# Side-chain changes in a minibinder against a HEAT repeat protein

The starting design was a 64-residue minibinder, modelled with two helices and their connecting loop against a HEAT repeat domain-containing protein from Flavobacteriales.

Target: MNIENLKEKYLNLTKTCAETDYTDKKSVRKNNSSVNEMYKIIELISKNDNSFEILKFAELLTVNENRTNLWVATHMLERLNVDKKTEQKALKIIKRVANENGTEAIGYKNWLTDYKLKIRT

Starting design: SLRAERDELREKVALAAEQHDLNFRNPIKNRAAATQLKQVEEQLAEVYKRLVEVEGLPDDGGDD

Nothing was measured in the lab: structures and outcomes alike were computed.

The binder gathered around the target loop carrying Y22 and T23. Its first helix contributed K12, L15 and Q19, and its second A32, A33, Q36 and V40. Nearby, binder N26, P27 and I28 covered a helical patch including target L70, W71, G107 and Y108. Binder K29 hydrogen-bonded to target N31 and N32, while binder R31 lay against target E104, close to target R67.

## 1. A33->G and V40->T

With A33->G and V40->T in place, predicted binding fell sharply. In the binder's second helix, the alanine had rested on target Y22 and the valine on target T23, and the variant had no reliable pose. Both mutations removed nonpolar surface facing that loop, but their effects could not be separated.

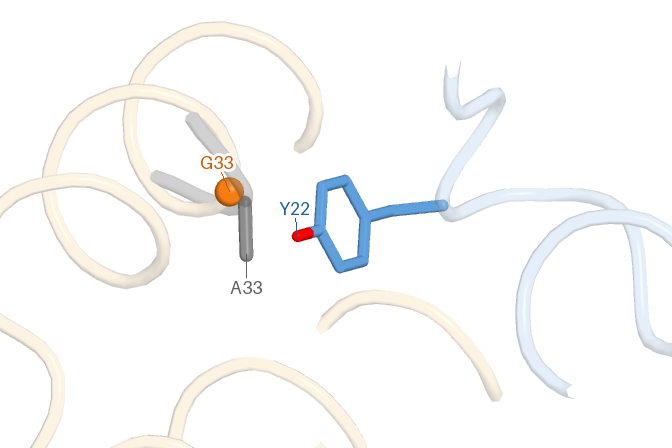
A33->G beside target Y22, with the variant laid onto the earlier pose, the old side chain in gray, the new in orange and target residues in blue. Each close-up shows one of several predicted models, with close polar atoms joined by dashes; the text counts only contacts that most of the models share.

## 2. P27->I

Relative to the working design, still the starting sequence, P27->I was predicted to bind far worse. The proline, at the start of the second helix, had lain against target G107 and Y108. The variant could not be placed with confidence, perhaps because isoleucine lacked the compact ring that restrains the backbone.

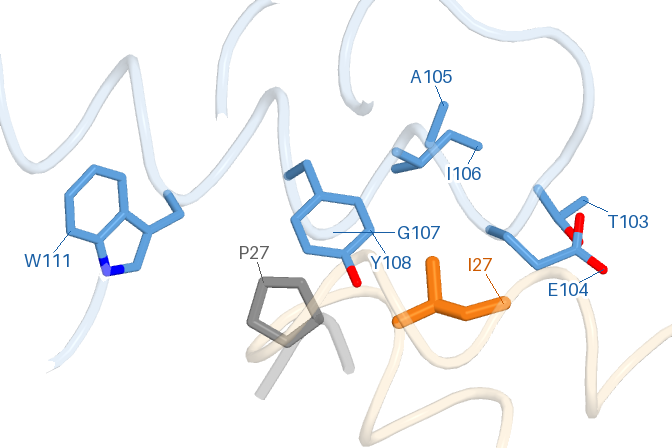
P27->I laid onto the earlier pose, near target residues including E104, G107, Y108 and W111.

## 3. I28->Y

With I28->Y, the binder's modelled hold on the target loosened greatly. The isoleucine had nestled among target R67, L70, W71 and Y108, and no convincing pose remained. A long, rigid ring with a polar tip probably fitted this largely hydrophobic site poorly.

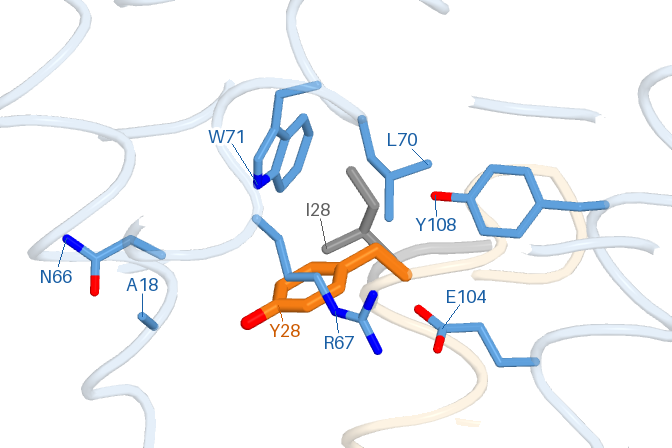
I28->Y among target residues including R67, L70, W71 and Y108.

## 4. L15->Q and T35->R

Together, L15->Q and T35->R were predicted to impair binding severely, leaving the pose uncertain. The first-helix leucine had stretched along target Y22 through K25, whereas the second-helix threonine had no consistent partner. Losing the leucine's nonpolar packing seemed the likelier cause, though neither mutation was tried alone.

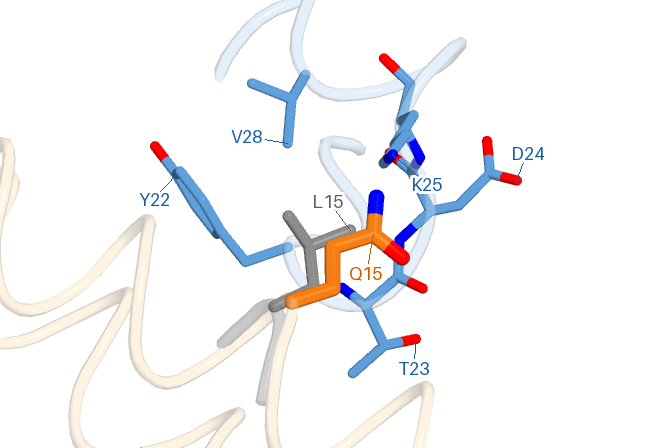
L15->Q laid onto the earlier pose, with target Y22, T23, D24, K25 and V28.

## 5. R25->K

With R25->K in place, predicted binding rose substantially. The arginine, in the binder's loop, had only grazed target D114, and the lysine kept the positive charge without any lasting target contact. The contacts did not explain so large a gain. This variant became the working design.

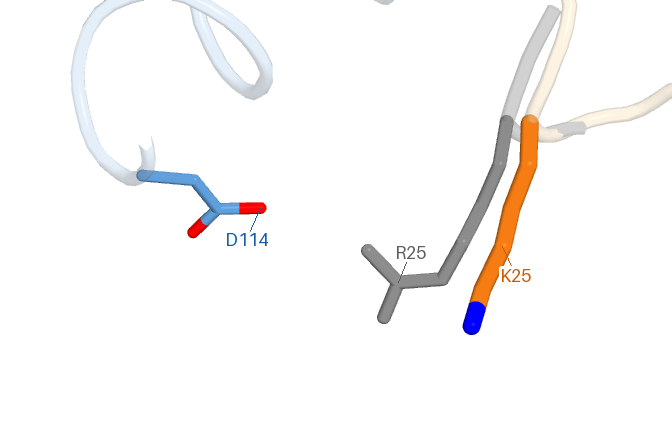
R25->K and target D114.

## 6. V40->Y

Compared with the new working design, V40->Y was expected to bind much more weakly. The valine had sat against target T23, and with tyrosine no dependable pose emerged. The ring was plausibly too large for a spot that suited a small nonpolar side chain.

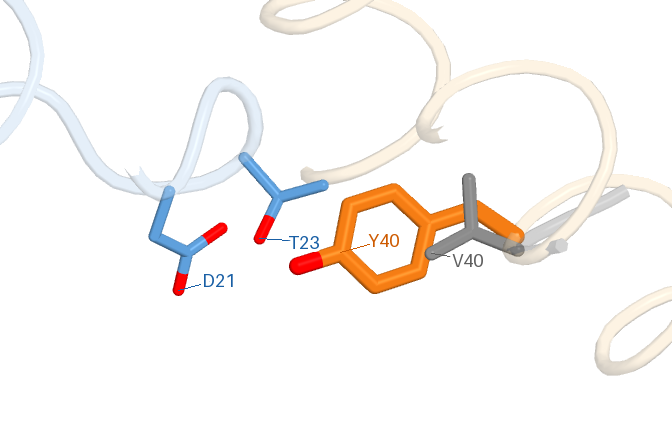
V40->Y laid onto the earlier pose, beside target D21 and T23.

## 7. K29->F

With K29->F, the computed hold on the target slackened drastically. The lysine had reached from the second helix to lie against target W71 and hydrogen-bond to target N31 and N32. Phenylalanine could offer packing but no side-chain hydrogen bonds, which may be why the binder's placement became uncertain.

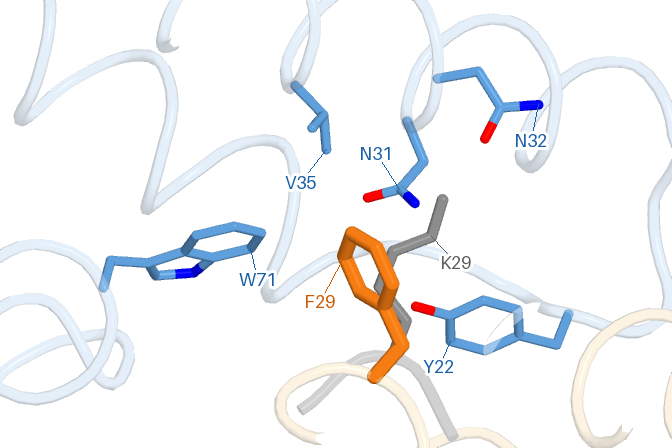
K29->F with target Y22, N31, N32, V35 and W71.

## 8. A16->M

A16->M greatly impaired predicted binding and left no trustworthy pose. The first-helix alanine had only brushed target Y22 and T23. Light contact need not mean spare room, and methionine probably crowded the target loop.

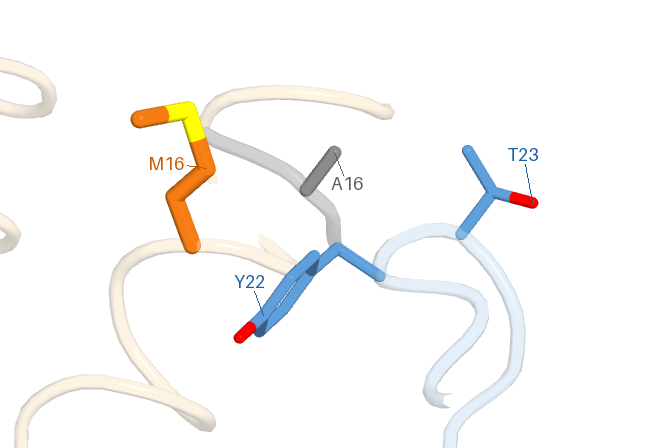
A16->M beside target Y22 and T23.

## 9. Q19->G

With Q19->G in place, modelled binding dropped steeply. The glutamine had leaned on target Y22 and V28, and without it the binder found no clear position. Glycine removed that packing surface and may also have destabilized the first helix.

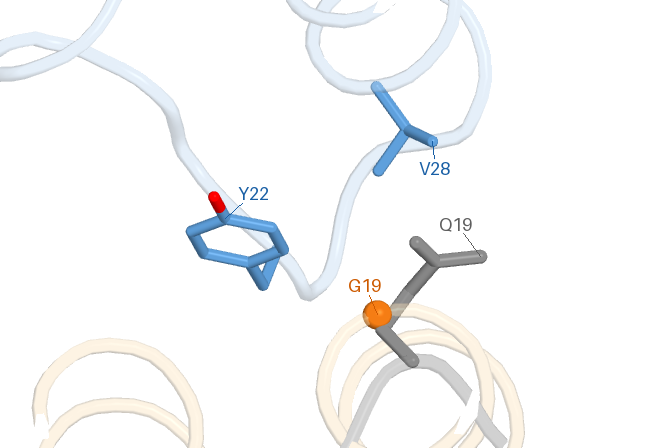
Q19->G laid onto the earlier pose, with target Y22 and V28.

## 10. R31->G

Relative to the working design, R31->G was predicted to bind better. The second-helix arginine had pressed against target E104 but also held its positive charge near target R67. Glycine only skimmed target T103 and E104, while binder A34 gained contact with target T103. Relief of repulsion, or a closer approach of the helix, could account for the gain. The mutation joined R25->K in the working design.

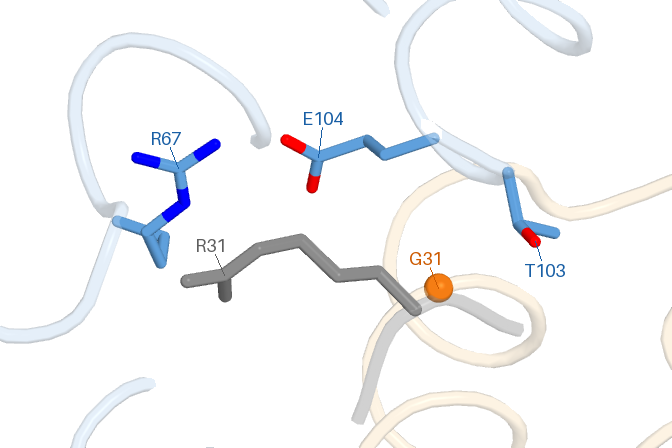
R31->G with target R67, T103 and E104.

## 11. A16->S

With A16->S, the binder's predicted grip loosened. In the current working design, the alanine's backbone hydrogen-bonded to the backbone of target Y22. Serine made only glancing contact with target Y22 and T23, and binder V40 lost its packing against target T23. Even an added hydroxyl apparently disturbed this close approach.

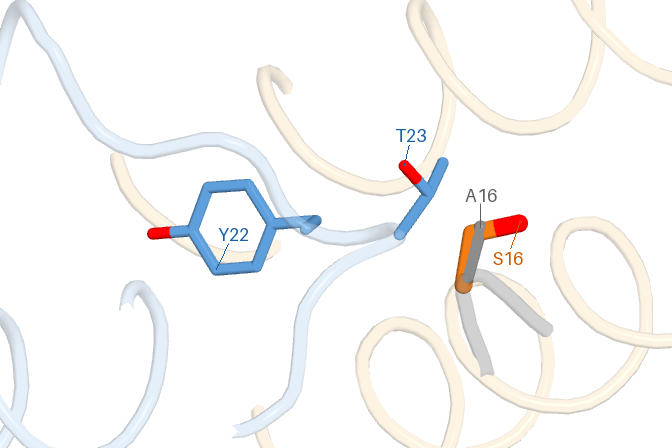
A16->S beside target Y22 and T23.

## 12. P27->S

P27->S was computed to weaken binding severely. The proline had by now been resting on target E104, G107 and Y108, whereas serine scarcely reached target G107 and the binder adopted a different pose. Since isoleucine had also fared badly, the ring's particular shape and rigidity seemed to matter.

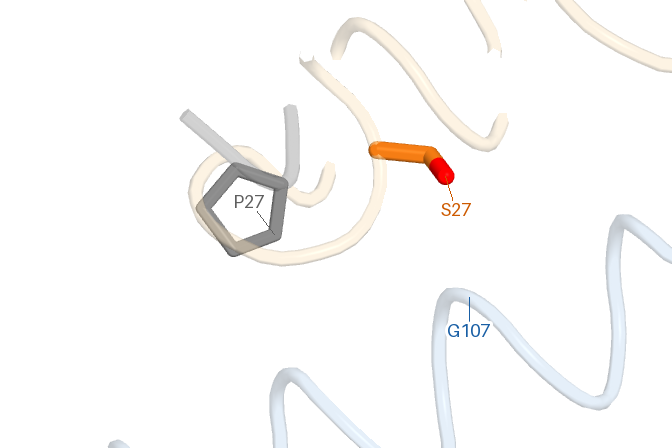
P27->S near target G107, with the old binder laid onto the new pose.

## 13. K12->E

With K12->E in place, expected binding fell a long way, and the pose was no longer well defined. The first-helix lysine had lain across target T23. Glutamate both shortened the side chain and reversed its charge near a loop carrying target D21 and D24, and either change could have hurt.

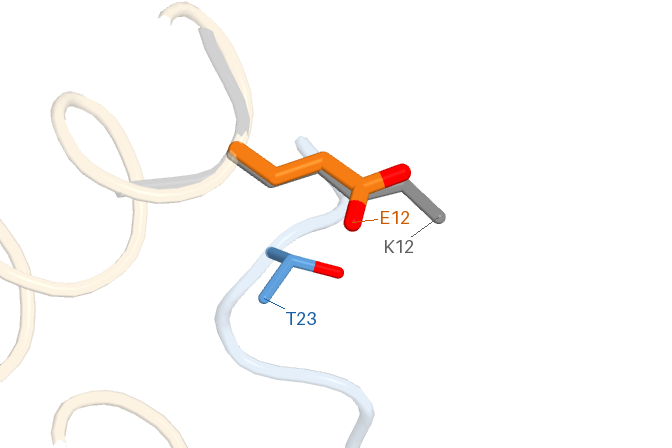
K12->E laid onto the earlier pose, beside target T23.

## 14. A32->W

Against the working design, A32->W was predicted to bind worse. The second-helix alanine had touched target Y22. Tryptophan kept that partner and reached target C17, A18 and R67, while binder I28 also picked up target R67. The added contacts did not explain the decline, although accommodating the large ring may have strained the fit.

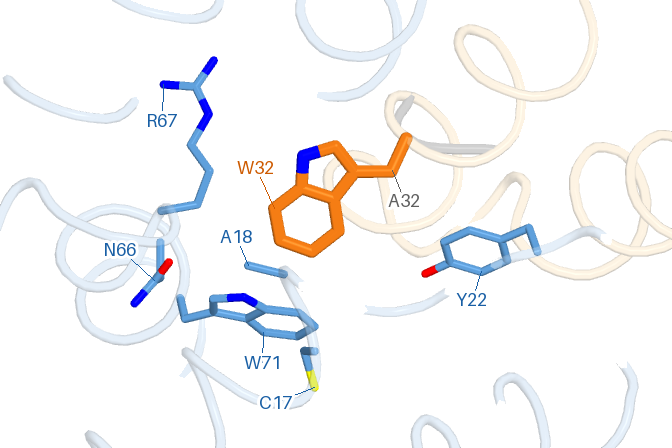
A32->W among target residues including C17, A18, Y22 and R67.

## 15. K12->N

With K12->N, the modelled hold weakened greatly. Once more, replacing the lysine that lay on target T23 left no reliable pose. Because asparagine is neutral, an introduced negative charge could not explain both losses here. The lysine's long aliphatic stem, its positive charge or both were probably needed.

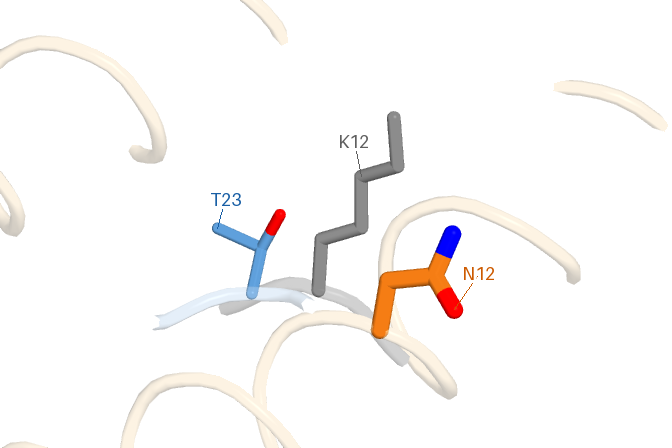
K12->N laid onto the earlier pose, beside target T23.

## 16. F24->K and Y48->T

F24->K and Y48->T together were predicted to improve binding. Neither the loop position 24 nor the second-helix position 48 of the binder engaged the target consistently, before or after. Both traded an aromatic ring for a more hydrophilic side chain, but the contacts offered no explanation, and neither could be credited alone. Both were carried into the working design.

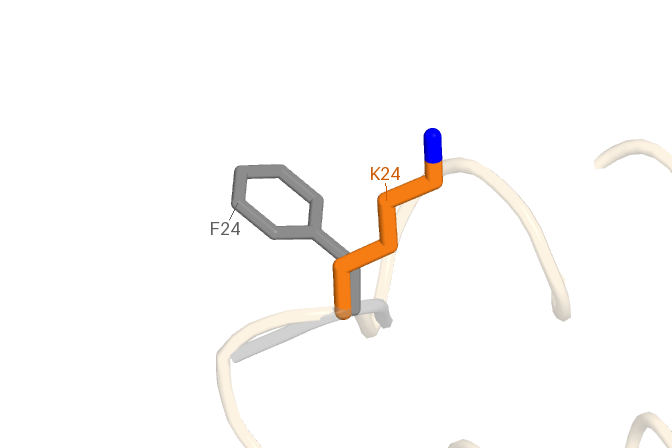
F24->K, with no target residue close enough to be drawn.

## 17. A33->T

With A33->T in place, computed binding fell. Threonine still met target Y22, as alanine had, but the neighbouring binder A32 lost its contact with that residue. The branched side chain probably held the second helix away from the tyrosine.

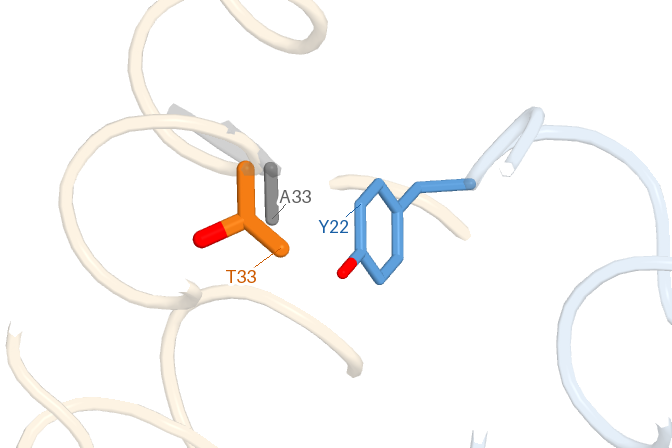
A33->T beside target Y22.

## 18. I28->G

Relative to the working design, I28->G was expected to bind far worse. The isoleucine's packing against target L70, W71 and Y108 gave way to a backbone hydrogen bond to target Y108, and binder K29 gained contact with target V35. These apparently could not replace the hydrophobic bulk. Taken with the tyrosine variant, this suggested a site that needed filling with the appropriate shape.

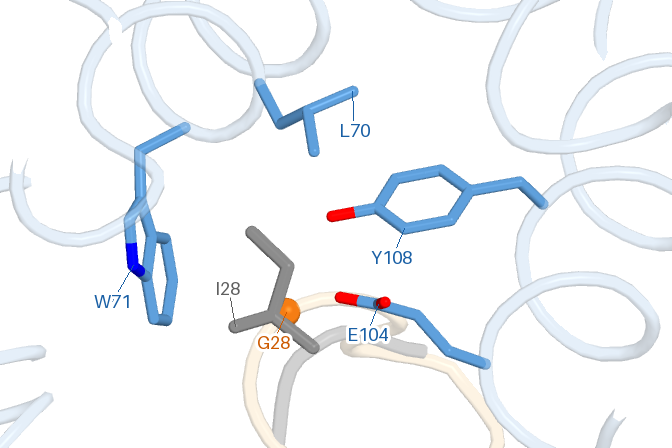
I28->G with target L70, W71, E104 and Y108.

## The final design and what the target wants

The best design was variant 16, which carried F24->K, R25->K, R31->G and Y48->T. It was predicted to bind far better than the start, and its interface was modelled with confidence.

Final design: SLRAERDELREKVALAAEQHDLNKKNPIKNGAAATQLKQVEEQLAEVTKRLVEVEGLPDDGGDD

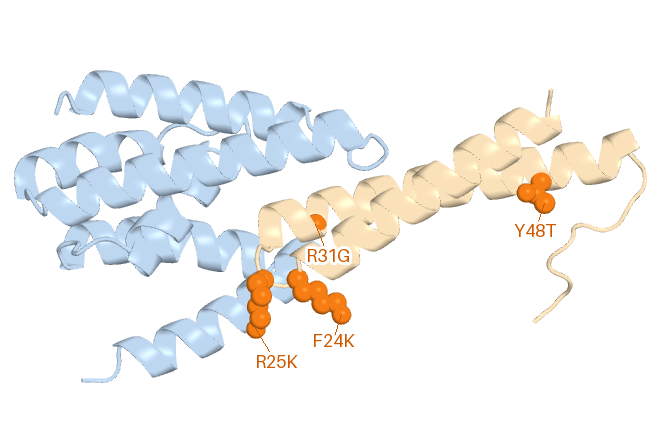
The whole final complex, with the target in pale blue, the binder in pale orange and the side chains that differ from the start as orange spheres.

The predictions favored a close fit around target Y22 and T23. On the binder's first helix, that meant a long, positive K12, a small A16 and the packing surface of Q19, probably along with a nonpolar L15, which was changed only in a pair. On the second helix, it meant alanines at 32 and 33 and a compact V40. Binder Q36 hydrogen-bonded to the backbone of target T20 and Y22, but was never varied.

On the target's helical surface, the predictions favored a rigid binder P27 against target G107 and Y108, and a branched, aliphatic binder I28 against target L70, W71 and Y108. Binder K29 supplied both packing against target W71 and hydrogen bonds to target N31 and N32. At binder position 31, glycine was preferred to an arginine lying near target R67. Outside the steady contacts, binder K25 and the pairing of K24 with T48 were favored for reasons that remained unclear.

The predictions argued against enlarging binder positions 16, 32, 33 or 40, stripping the side chains from 19 or 28, putting an aromatic ring at 28 or 29, and giving up K12 or P27. Around target Y22 especially, they favored small, closely fitting side chains, even over a larger one that touched more of the target.